Interviewer: The target is a phosphopantetheine-binding protein from Corynebacterium, with this sequence: MTAQRDRVAEFVCEILYIDDEDLIDGDDTDLREFGLDSVRFMMLLDALELTGEEGVVQRIFAVPTIRTLVEETCRR

The starting binder is an antibody Fv: VH: EVQLQQSGAELVKPGASVKLSCKASGYTFTSFAIHWVKQRPGRGLEWIGRIRPYTGITKYNLKFKSKATLTVDKPSSTAYMQLSSLTSEDSAVYYCARKGRGPNYTLGYWGQGTTLTVSS VL: QAVVTQESALTTSPGETVTLTCRSSTGAVTTLNFANWVQEKPRHLFTGLIGGTSKRDPGVPARFSGSLIGNKAALTITGAQTEDEAIYFCALVINFVEVFGGGTKLTVL

In silico complex, binder last:
């Protein structure tokens, strides 16, 4: 879980071009505040191998946070 | 004030290794990645890689993957870059740098640079 | 390996508008490349200017602006000043790696 959280956080920071300081609410930080558009969102899902799951996209889009991304990677 | 204080100039022989340091102050060290950049005269800048001090996770330019090793010491707020199997091509000024606070800022804080000379 | 290409040198005069460009060997530059610009003055003095294609870092004069023009990133100095004489580097994120250009030496006079 910690290693998976760190992997997810790394992709998030790379794709949004941000640092840990920008995550003001930690894993619950709303990633939409960093220009998470549909292209970047799909890049993130692809990097985490989440694009093939029914309902996953909708669940993450509703609460777009590191916590949600980690939870979805752990469901499979 | 944010400062990145780098170690002094190094004169080393080919084949040796060297470890360069970058001591951060004026901010929470674990909150920002430390980037390393190489500058040779007339050759511009080359990004070597970065390390995120909180996790220790690194990313390297593939060109430098077997040359450079990035580490941190959190208690001393110091980032390190070890360069191995030195050749004359490694003679350069090396910088550590960090981005400005906030999304989409560029590398706004730079160390003063460390000159490395590899000479037989 | 991706190559980022800049003009090697440009000359302008005080008060003129000059545009520096930044091209990628891998294709058109888009906002996903997070184009950024840094200025180097003598004695290795580096100052960040523009990040995320067009965002001025704090304290950077308004005469500096960043944009995408055609397939390139661009740094425009509107009303160049003599203190703008410097080397300007761009960097692009390509496949999660920062790639710097060779730098443009800007002469103002």
């Amino acid at each position: 879980m910690t290693a998976q959280r760190d992997r997810v956080a790394e992709f998030v920071c790379e794709i949004l071009y941000i640092d840990d300081e920008d995550l003001i609410d930690g894993d619950d930080t709303d990633l939409r505040e960093f220009g998470l558009d549909s292209v970047r969102f799909m890049m993130l899902l692809d990097a985490l191998e989440l694009t093939g799951e029914e309902g996953v996209v909708q669940r993450i889009f509703a609460v777009p946070t590191i916590r949600t991304l980690v939870e979805e990677t752990c469901r499979r | 004030e944010v400062q990145l204080q780098q170690s002094g100039a190094e004169l080393v022989k080919p084949g040796a290794s060297v470890k360069l340091s970058c001591k951060a102050s004026g901010y929470t060290f674990t909150s920002f990645a430390i980037h390393w950049v190489k500058q040779r005269p007339g050759r511009g800048l080359e990004w070597i890689g970065r390390i995120r001090p909180y996790t220790g996770i690194t990313k390297y330019n593939l060109k430098f993957k077997s040359k450079a090793t990035l580490t941190v010491d959190k208690p001393s707020s110091t980032a390190y870059m070890q360069l191995s199997s030195l050749t004359s091509e490694d003679s350069a000024v090396y910088y550590c740098a960090r981005k400005g606070r906030g999304p989409n800022y560029t590398l706004g804080y730079w160390g003063q640079g460390t000159t490395l000379t590899v000479s037989s | 390996q991706a190559v980022v290409t800049q003009e090697s040198a440009l000359t302008t005069s005080p008060g003129e508008t000059v545009t520096l460009t930044c091209r990628s060997s891998t294709g058109a530059v888009t906002t996903l490349n997070f184009a950024n610009w840094v200025q180097e003055k003598p004695r290795h003095l580096f100052t960040g200017l523009i990040g995320g294609t067009s965002k001025r870092d704090p304290g950077v004069p308004a005469r500096f602006s960043g944009s995408l023009i055609g397939n390139k990133a661009a740094l425009t100095i509107t009303g160049a000043q003599t203190e703008d004489e410097a080397i300007y580097f761009c960097a692009l994120v390509i496949n999660f790696v920062e790639v710097f250009g060779g730098g443009t030496k800007l002469t103002v006079l």

Where do they meet?

Designer: On a mostly helical, acidic surface. The heavy-chain loops face target Asp6, Glu10, Glu14 and the run from Asp19 to Asp22. The light-chain loops cover a more hydrophobic patch around target Ile15, Leu16 and Met43, and both chains touch target Tyr17. Numbering is sequential along each chain, not by an antibody scheme. All structures and binding effects here are computed, and none has been tested experimentally.

Interviewer: The first mutant has histidine in place of heavy-chain Ser31, which hydrogen-bonds to target Asp20 and Glu21, and lysine in place of heavy-chain Arg50, which forms salt bridges with target Glu10 and Glu14. Does that help or harm binding?

Designer: It is predicted to help, and this becomes the parent sequence. Histidine keeps serine's contacts, lysine only grazes the two glutamates, and heavy-chain Arg52 shifts a salt bridge from target Asp19 to Asp20. These contacts don't explain the gain, and neither mutation can be credited alone.

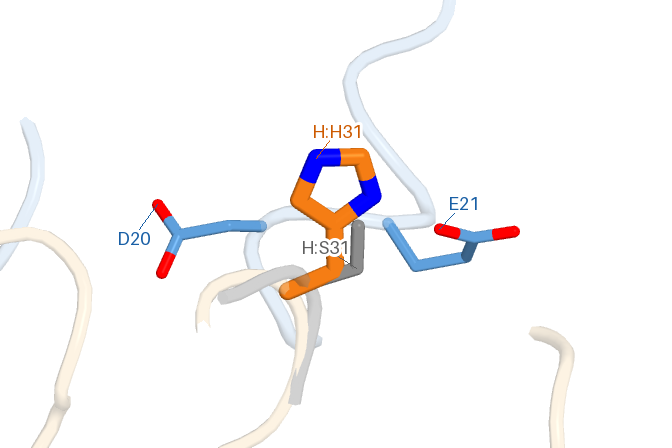
Histidine (orange) in place of heavy-chain Ser31 (gray), with target Asp20 and Glu21 (blue). Here and below, any dashes link polar atoms that lie close in one sampled model; only those that persist from model to model count as bonds in the text.

Interviewer: Heavy-chain Lys99 rests against target Tyr17, which heavy-chain Asn104 just brushes. With arginine in place of Lys99 and isoleucine in place of Asn104, does the antibody bind more or less avidly?

Designer: Far less avidly, by prediction, with no reliable binding position. The bulkier arginine may crowd the tyrosine, but either mutation could be responsible.

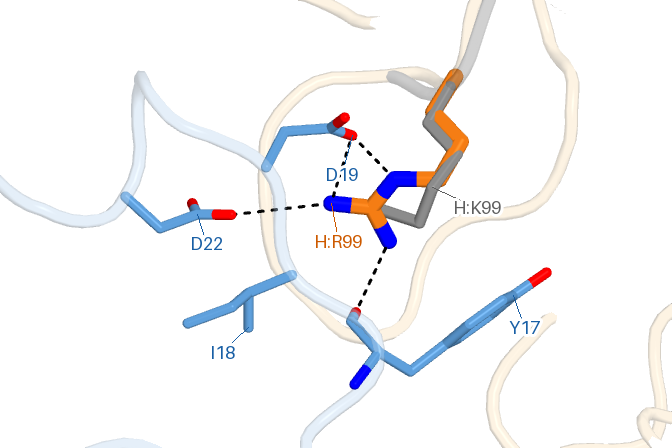
Arginine in place of heavy-chain Lys99, with target Tyr17, Ile18, Asp19 and Asp22.

Interviewer: Heavy-chain Tyr54 hardly reaches target Arg5 and Asp20. With arginine in its place, would the antibody lose grip?

Designer: No, its predicted grip tightens, so the mutation joins the parent sequence. Arginine forms salt bridges with target Asp6 and Asp20 and lies against the latter. Pairing with those acids probably outweighs repulsion from nearby target Arg5.

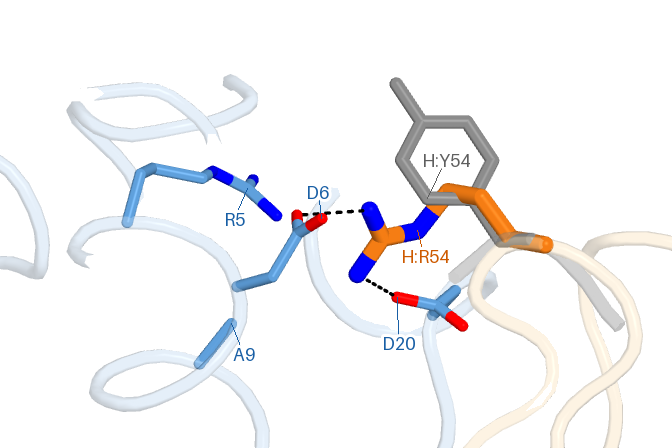
Arginine in place of heavy-chain Tyr54, with target Arg5, Asp6, Ala9 and Asp20.

Interviewer: Heavy-chain Thr55 sits against target Asp6. Is glycine in its place an upgrade over the parent sequence?

Designer: No, it's a large predicted downgrade. Glycine makes no lasting contact, and heavy-chain Arg52 loses its hold on target Glu10. Removing the side chain may leave this loop too flexible to position its other residues.

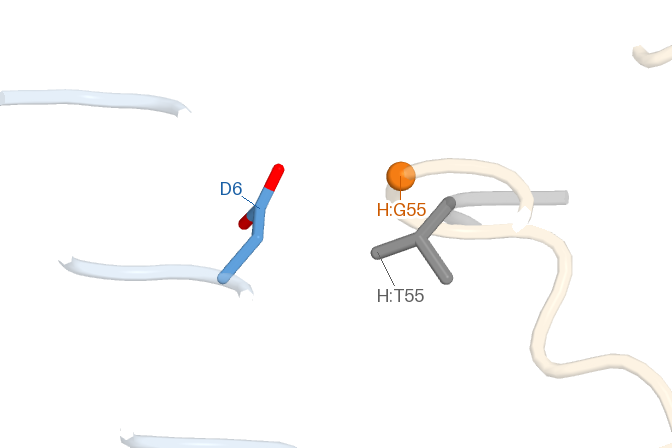
Glycine in place of heavy-chain Thr55, with target Asp6.

Interviewer: Light-chain Phe34 lies against target Leu16 and Tyr17. Would you keep or drop a mutant with glycine in its place?

Designer: Drop it; modelled binding suffers. That packing disappears, and heavy-chain Lys99 loses its hydrogen bond to the backbone of target Tyr17. Light-chain Asn36 gains a hydrogen bond to the tyrosine, apparently too little to replace a broad hydrophobic ring.

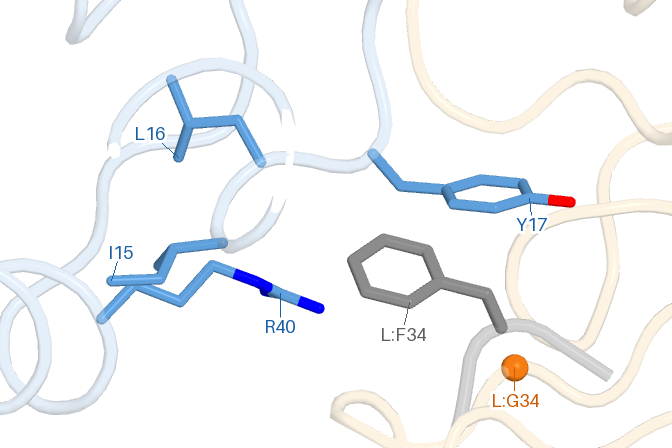
Glycine in place of light-chain Phe34, with target Ile15, Leu16, Tyr17 and Arg40.

Interviewer: Is lysine in place of heavy-chain Thr55, the residue against target Asp6, likely to hurt the interaction?

Designer: Yes, it is expected to hurt badly. Lysine makes a salt bridge with that aspartate, but heavy-chain Arg54 loses its own bridge there and its packing against target Asp20. The neighbouring positive charges seem to compete for one partner.

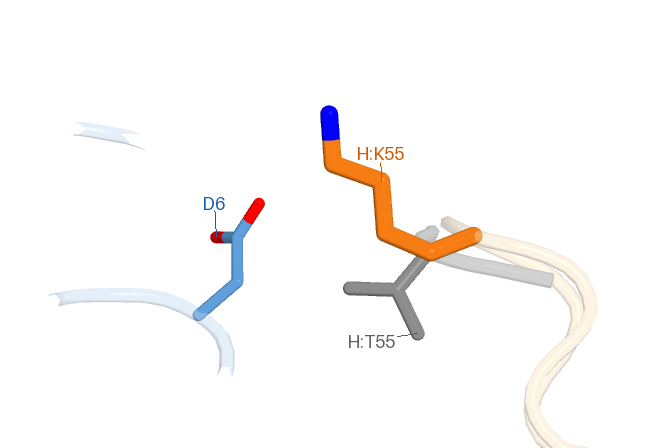
Lysine in place of heavy-chain Thr55, with target Asp6.

Interviewer: Tell me plainly whether aspartate in place of heavy-chain Thr55, again at target Asp6, helps or harms.

Designer: It harms predicted binding severely, and no dependable arrangement of the complex emerges. Repulsion between aspartates is plausible. Since glycine and lysine also fare poorly, though, threonine's compact, uncharged shape may be what fits.

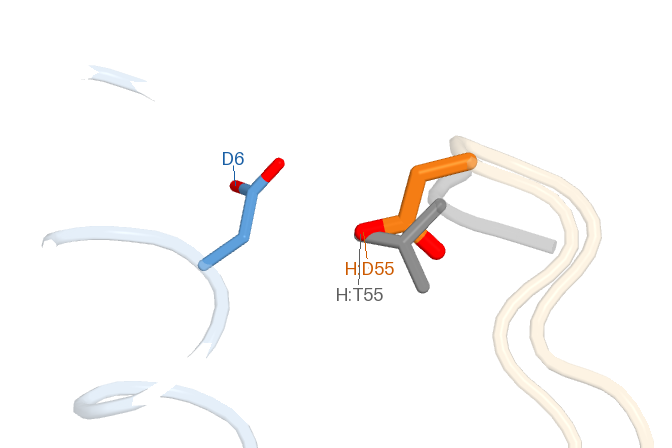
Aspartate in place of heavy-chain Thr55, overlaid on the parent's pose, with target Asp6.

Interviewer: Heavy-chain Arg101 leans on target Glu21 and forms a salt bridge with target Asp22. With histidine in its place, is binding more or less avid?

Designer: Less avid, the predictions suggest. Histidine touches both acids and hydrogen-bonds to the aspartate, but the salt bridge is gone. A mostly neutral ring probably suits this acidic stretch less well than a full positive charge.

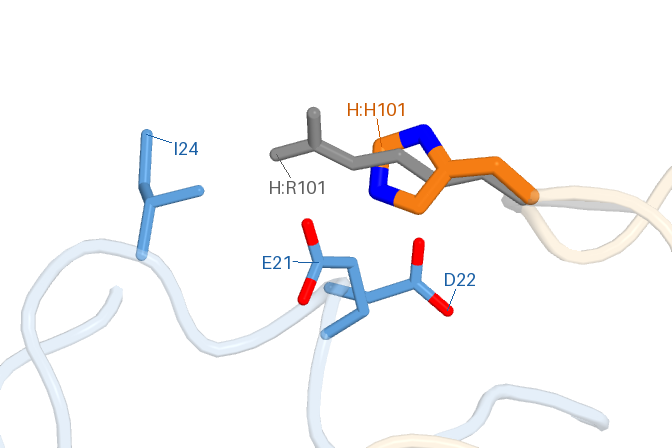
Histidine in place of heavy-chain Arg101, with target Glu21, Asp22 and Ile24.

Interviewer: Would arginine in place of heavy-chain Ile57, which presses against target Glu10, cost any grip?

Designer: Yes, the computed grip loosens greatly. The new arginine forms a salt bridge with that glutamate, while heavy-chain Arg52 loses both its bridge and its packing there. Heavy-chain Lys99 also loses its hydrogen bond to target Tyr17. The added charge appears to displace an established partner.

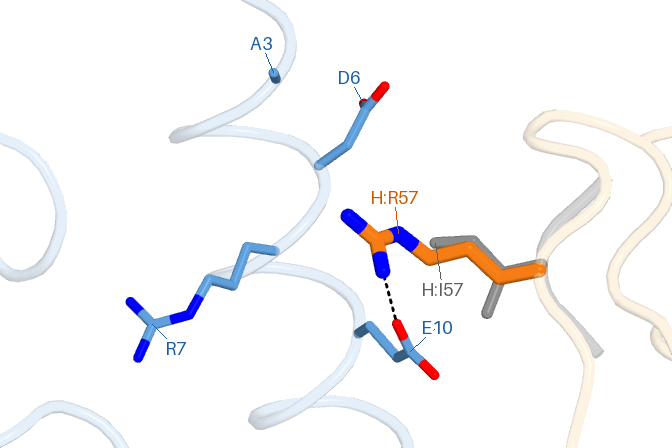
Arginine in place of heavy-chain Ile57, with target Asp6, Arg7 and Glu10.

Interviewer: Take phenylalanine in place of heavy-chain Pro103, which touches target Ile18, with alanine in place of light-chain Phe34, the ring on target Leu16 and Tyr17. Is that an upgrade?

Designer: No, a steep predicted downgrade. The new phenylalanine reaches target Ile18, Phe34 and Gly35, but alanine scarcely meets target Tyr17. Losing the light-chain ring probably contributes, as with glycine. Losing proline's stiffness might too, but the effects can't be separated.

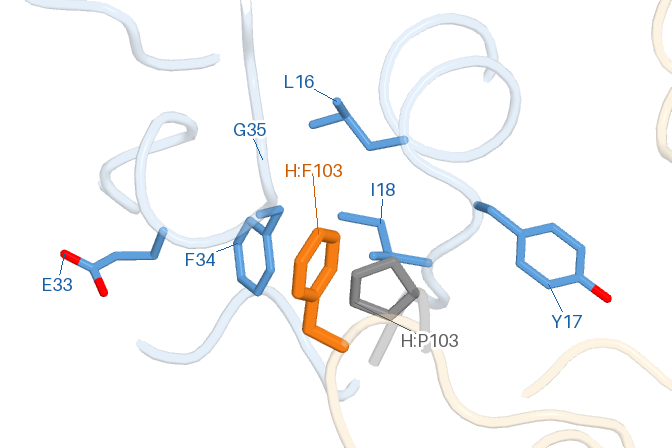
Phenylalanine in place of heavy-chain Pro103, with target Ile18, Phe34 and Gly35.

Interviewer: Heavy-chain Arg52 forms salt bridges with target Glu10, Glu14 and Asp19 and hydrogen-bonds to the backbone of target Ile18. Would you keep or drop lysine in its place, together with threonine in place of that same light-chain Phe34?

Designer: Drop it; predicted binding suffers heavily. Lysine pairs with target Glu10 and Asp20, while threonine keeps target Tyr17 but loses Leu16. Heavy-chain His31 and Arg54 also lose contacts with target Asp20. Lysine probably cannot reproduce arginine's spread of hydrogen bonds, although the missing ring may share the blame.

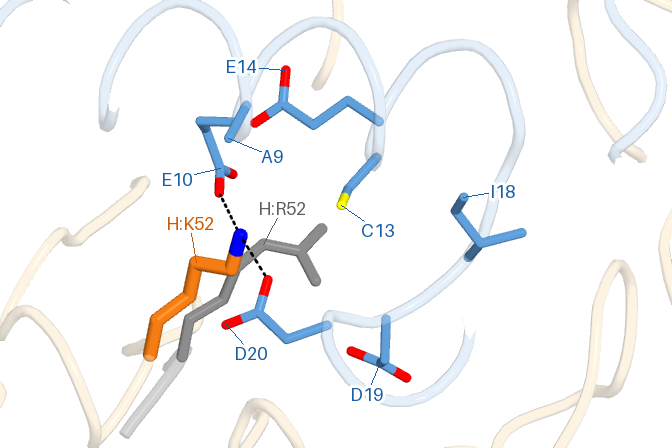
Lysine in place of heavy-chain Arg52, with target Glu10, Glu14, Ile18, Asp19 and Asp20.

Interviewer: Heavy-chain Tyr105 only skims target Tyr17. Is serine in its place likely to hurt?

Designer: No, it is predicted to help, and it enters the parent sequence. Serine makes just as little contact, and light-chain Leu32 loses its packing against target Met43, so the contacts offer no explanation. A smaller side chain might let the loop settle more easily.

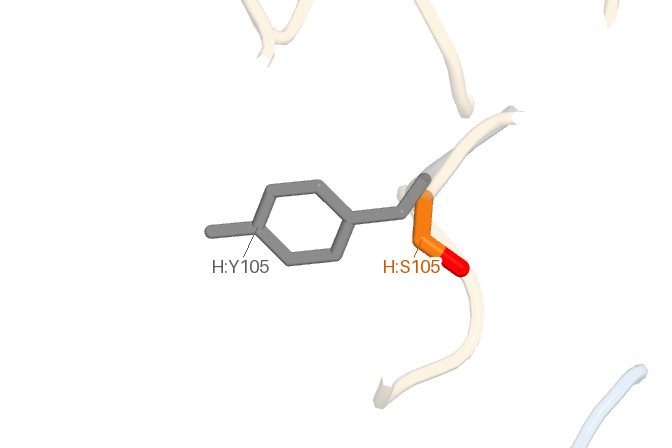
Serine in place of heavy-chain Tyr105, with no target residue near enough to draw.

Interviewer: Heavy-chain His31 hydrogen-bonds to target Asp20 and Glu21, and light-chain Phe96 covers target Glu14, Ile15 and Met43. Does alanine in place of His31, with arginine in place of Phe96, help or harm?

Designer: Neither, really, in the predictions, so the parent sequence stays. Alanine keeps the backbone hydrogen bonds but loses the side-chain one. Arginine gives up target Ile15 and Met43 for contact with Phe11 and a salt bridge with Glu14, which heavy-chain Arg52 loses. Heavy-chain Lys50 and Lys59 also gain bridges, and the gains and losses may cancel.

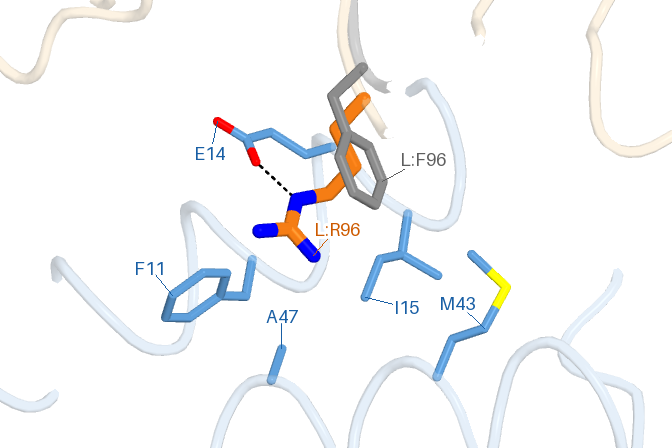
Arginine in place of light-chain Phe96, with target Phe11, Glu14, Ile15 and Met43.

Interviewer: Heavy-chain Lys99 and light-chain Glu98 both flank target Tyr17 and hydrogen-bond to it. With glycine in place of Lys99 and tyrosine in place of Glu98, is binding more or less avid?

Designer: Much less avid, as modelled, and the antibody's placement becomes uncertain. The pair probably disrupts the pocket around the target tyrosine, though neither mutation is tested alone.

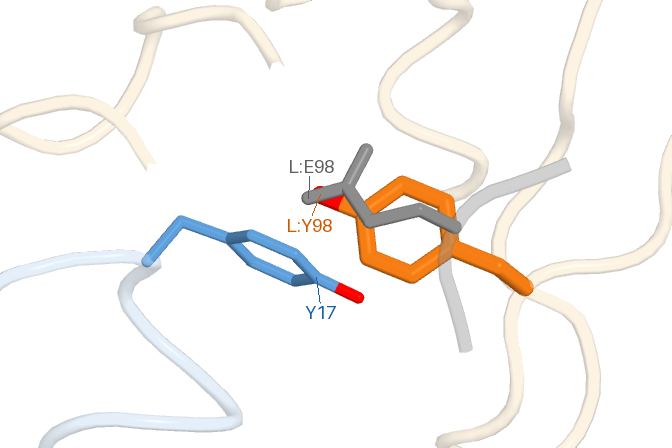
Tyrosine in place of light-chain Glu98, with target Tyr17.

Interviewer: Light-chain Thr31 makes a backbone hydrogen bond to target Arg40, and light-chain Phe96 rests on target Glu14, Ile15 and Met43. Would glutamine in place of Thr31, with tyrosine in place of Phe96, loosen the grip?

Designer: No, the predicted grip stays about the same, and the parent sequence stands. Those contacts all persist, presumably because the backbone bond needs no particular side chain and tyrosine preserves the ring.

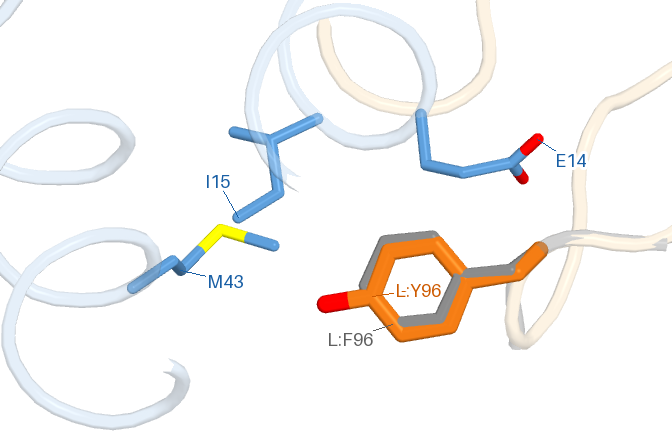
Tyrosine in place of light-chain Phe96, with target Glu14, Ile15 and Met43.

Interviewer: Which design comes out best overall?

Designer: The one with histidine in place of Ser31, lysine in place of Arg50, arginine in place of Tyr54 and serine in place of Tyr105, all heavy-chain mutations. Its predicted binding is far better than the starting antibody's, and its interface is modelled with confidence. Its sequence is: VH: EVQLQQSGAELVKPGASVKLSCKASGYTFTHFAIHWVKQRPGRGLEWIGKIRPRTGITKYNLKFKSKATLTVDKPSSTAYMQLSSLTSEDSAVYYCARKGRGPNSTLGYWGQGTTLTVSS VL: QAVVTQESALTTSPGETVTLTCRSSTGAVTTLNFANWVQEKPRHLFTGLIGGTSKRDPGVPARFSGSLIGNKAALTITGAQTEDEAIYFCALVINFVEVFGGGTKLTVL

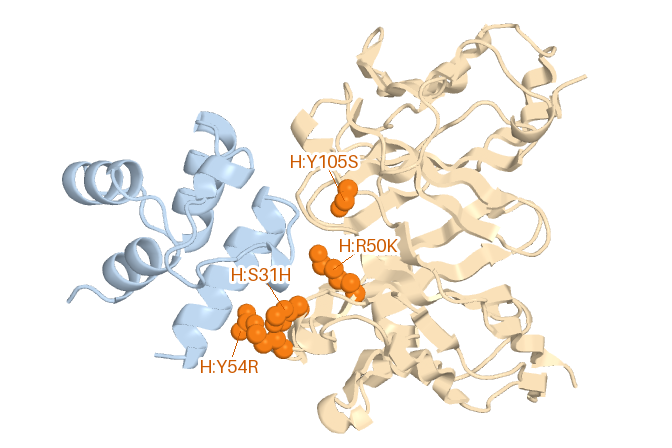
The whole final complex, with the target pale blue, the binder pale orange and the side chains that differ from the start as orange spheres.

Interviewer: What does this target want from a binder?

Designer: The predictions favor well-placed positive charges against its acids: heavy-chain Arg52 at target Glu10, Glu14 and Asp19, heavy-chain Arg54 at target Asp6 and Asp20, and heavy-chain Arg101 near target Glu21 and Asp22. They also favor enclosing target Tyr17 with the ring of light-chain Phe34 and the hydrogen-bonding side chains of heavy-chain Lys99 and light-chain Glu98, though the evidence for those last two, as for Arg52, comes from paired mutations. Position 31 in either antibody chain, which bonds through its backbone, looks more tolerant, as does light-chain position 96.

They disfavor stripping away the tyrosine's surroundings or replacing the uncharged heavy-chain Thr55 and Ile57 with charged residues, and glycine is no substitute for that threonine. Even on this acidic surface, a new salt bridge can weaken predicted binding when it takes a neighbour's partner.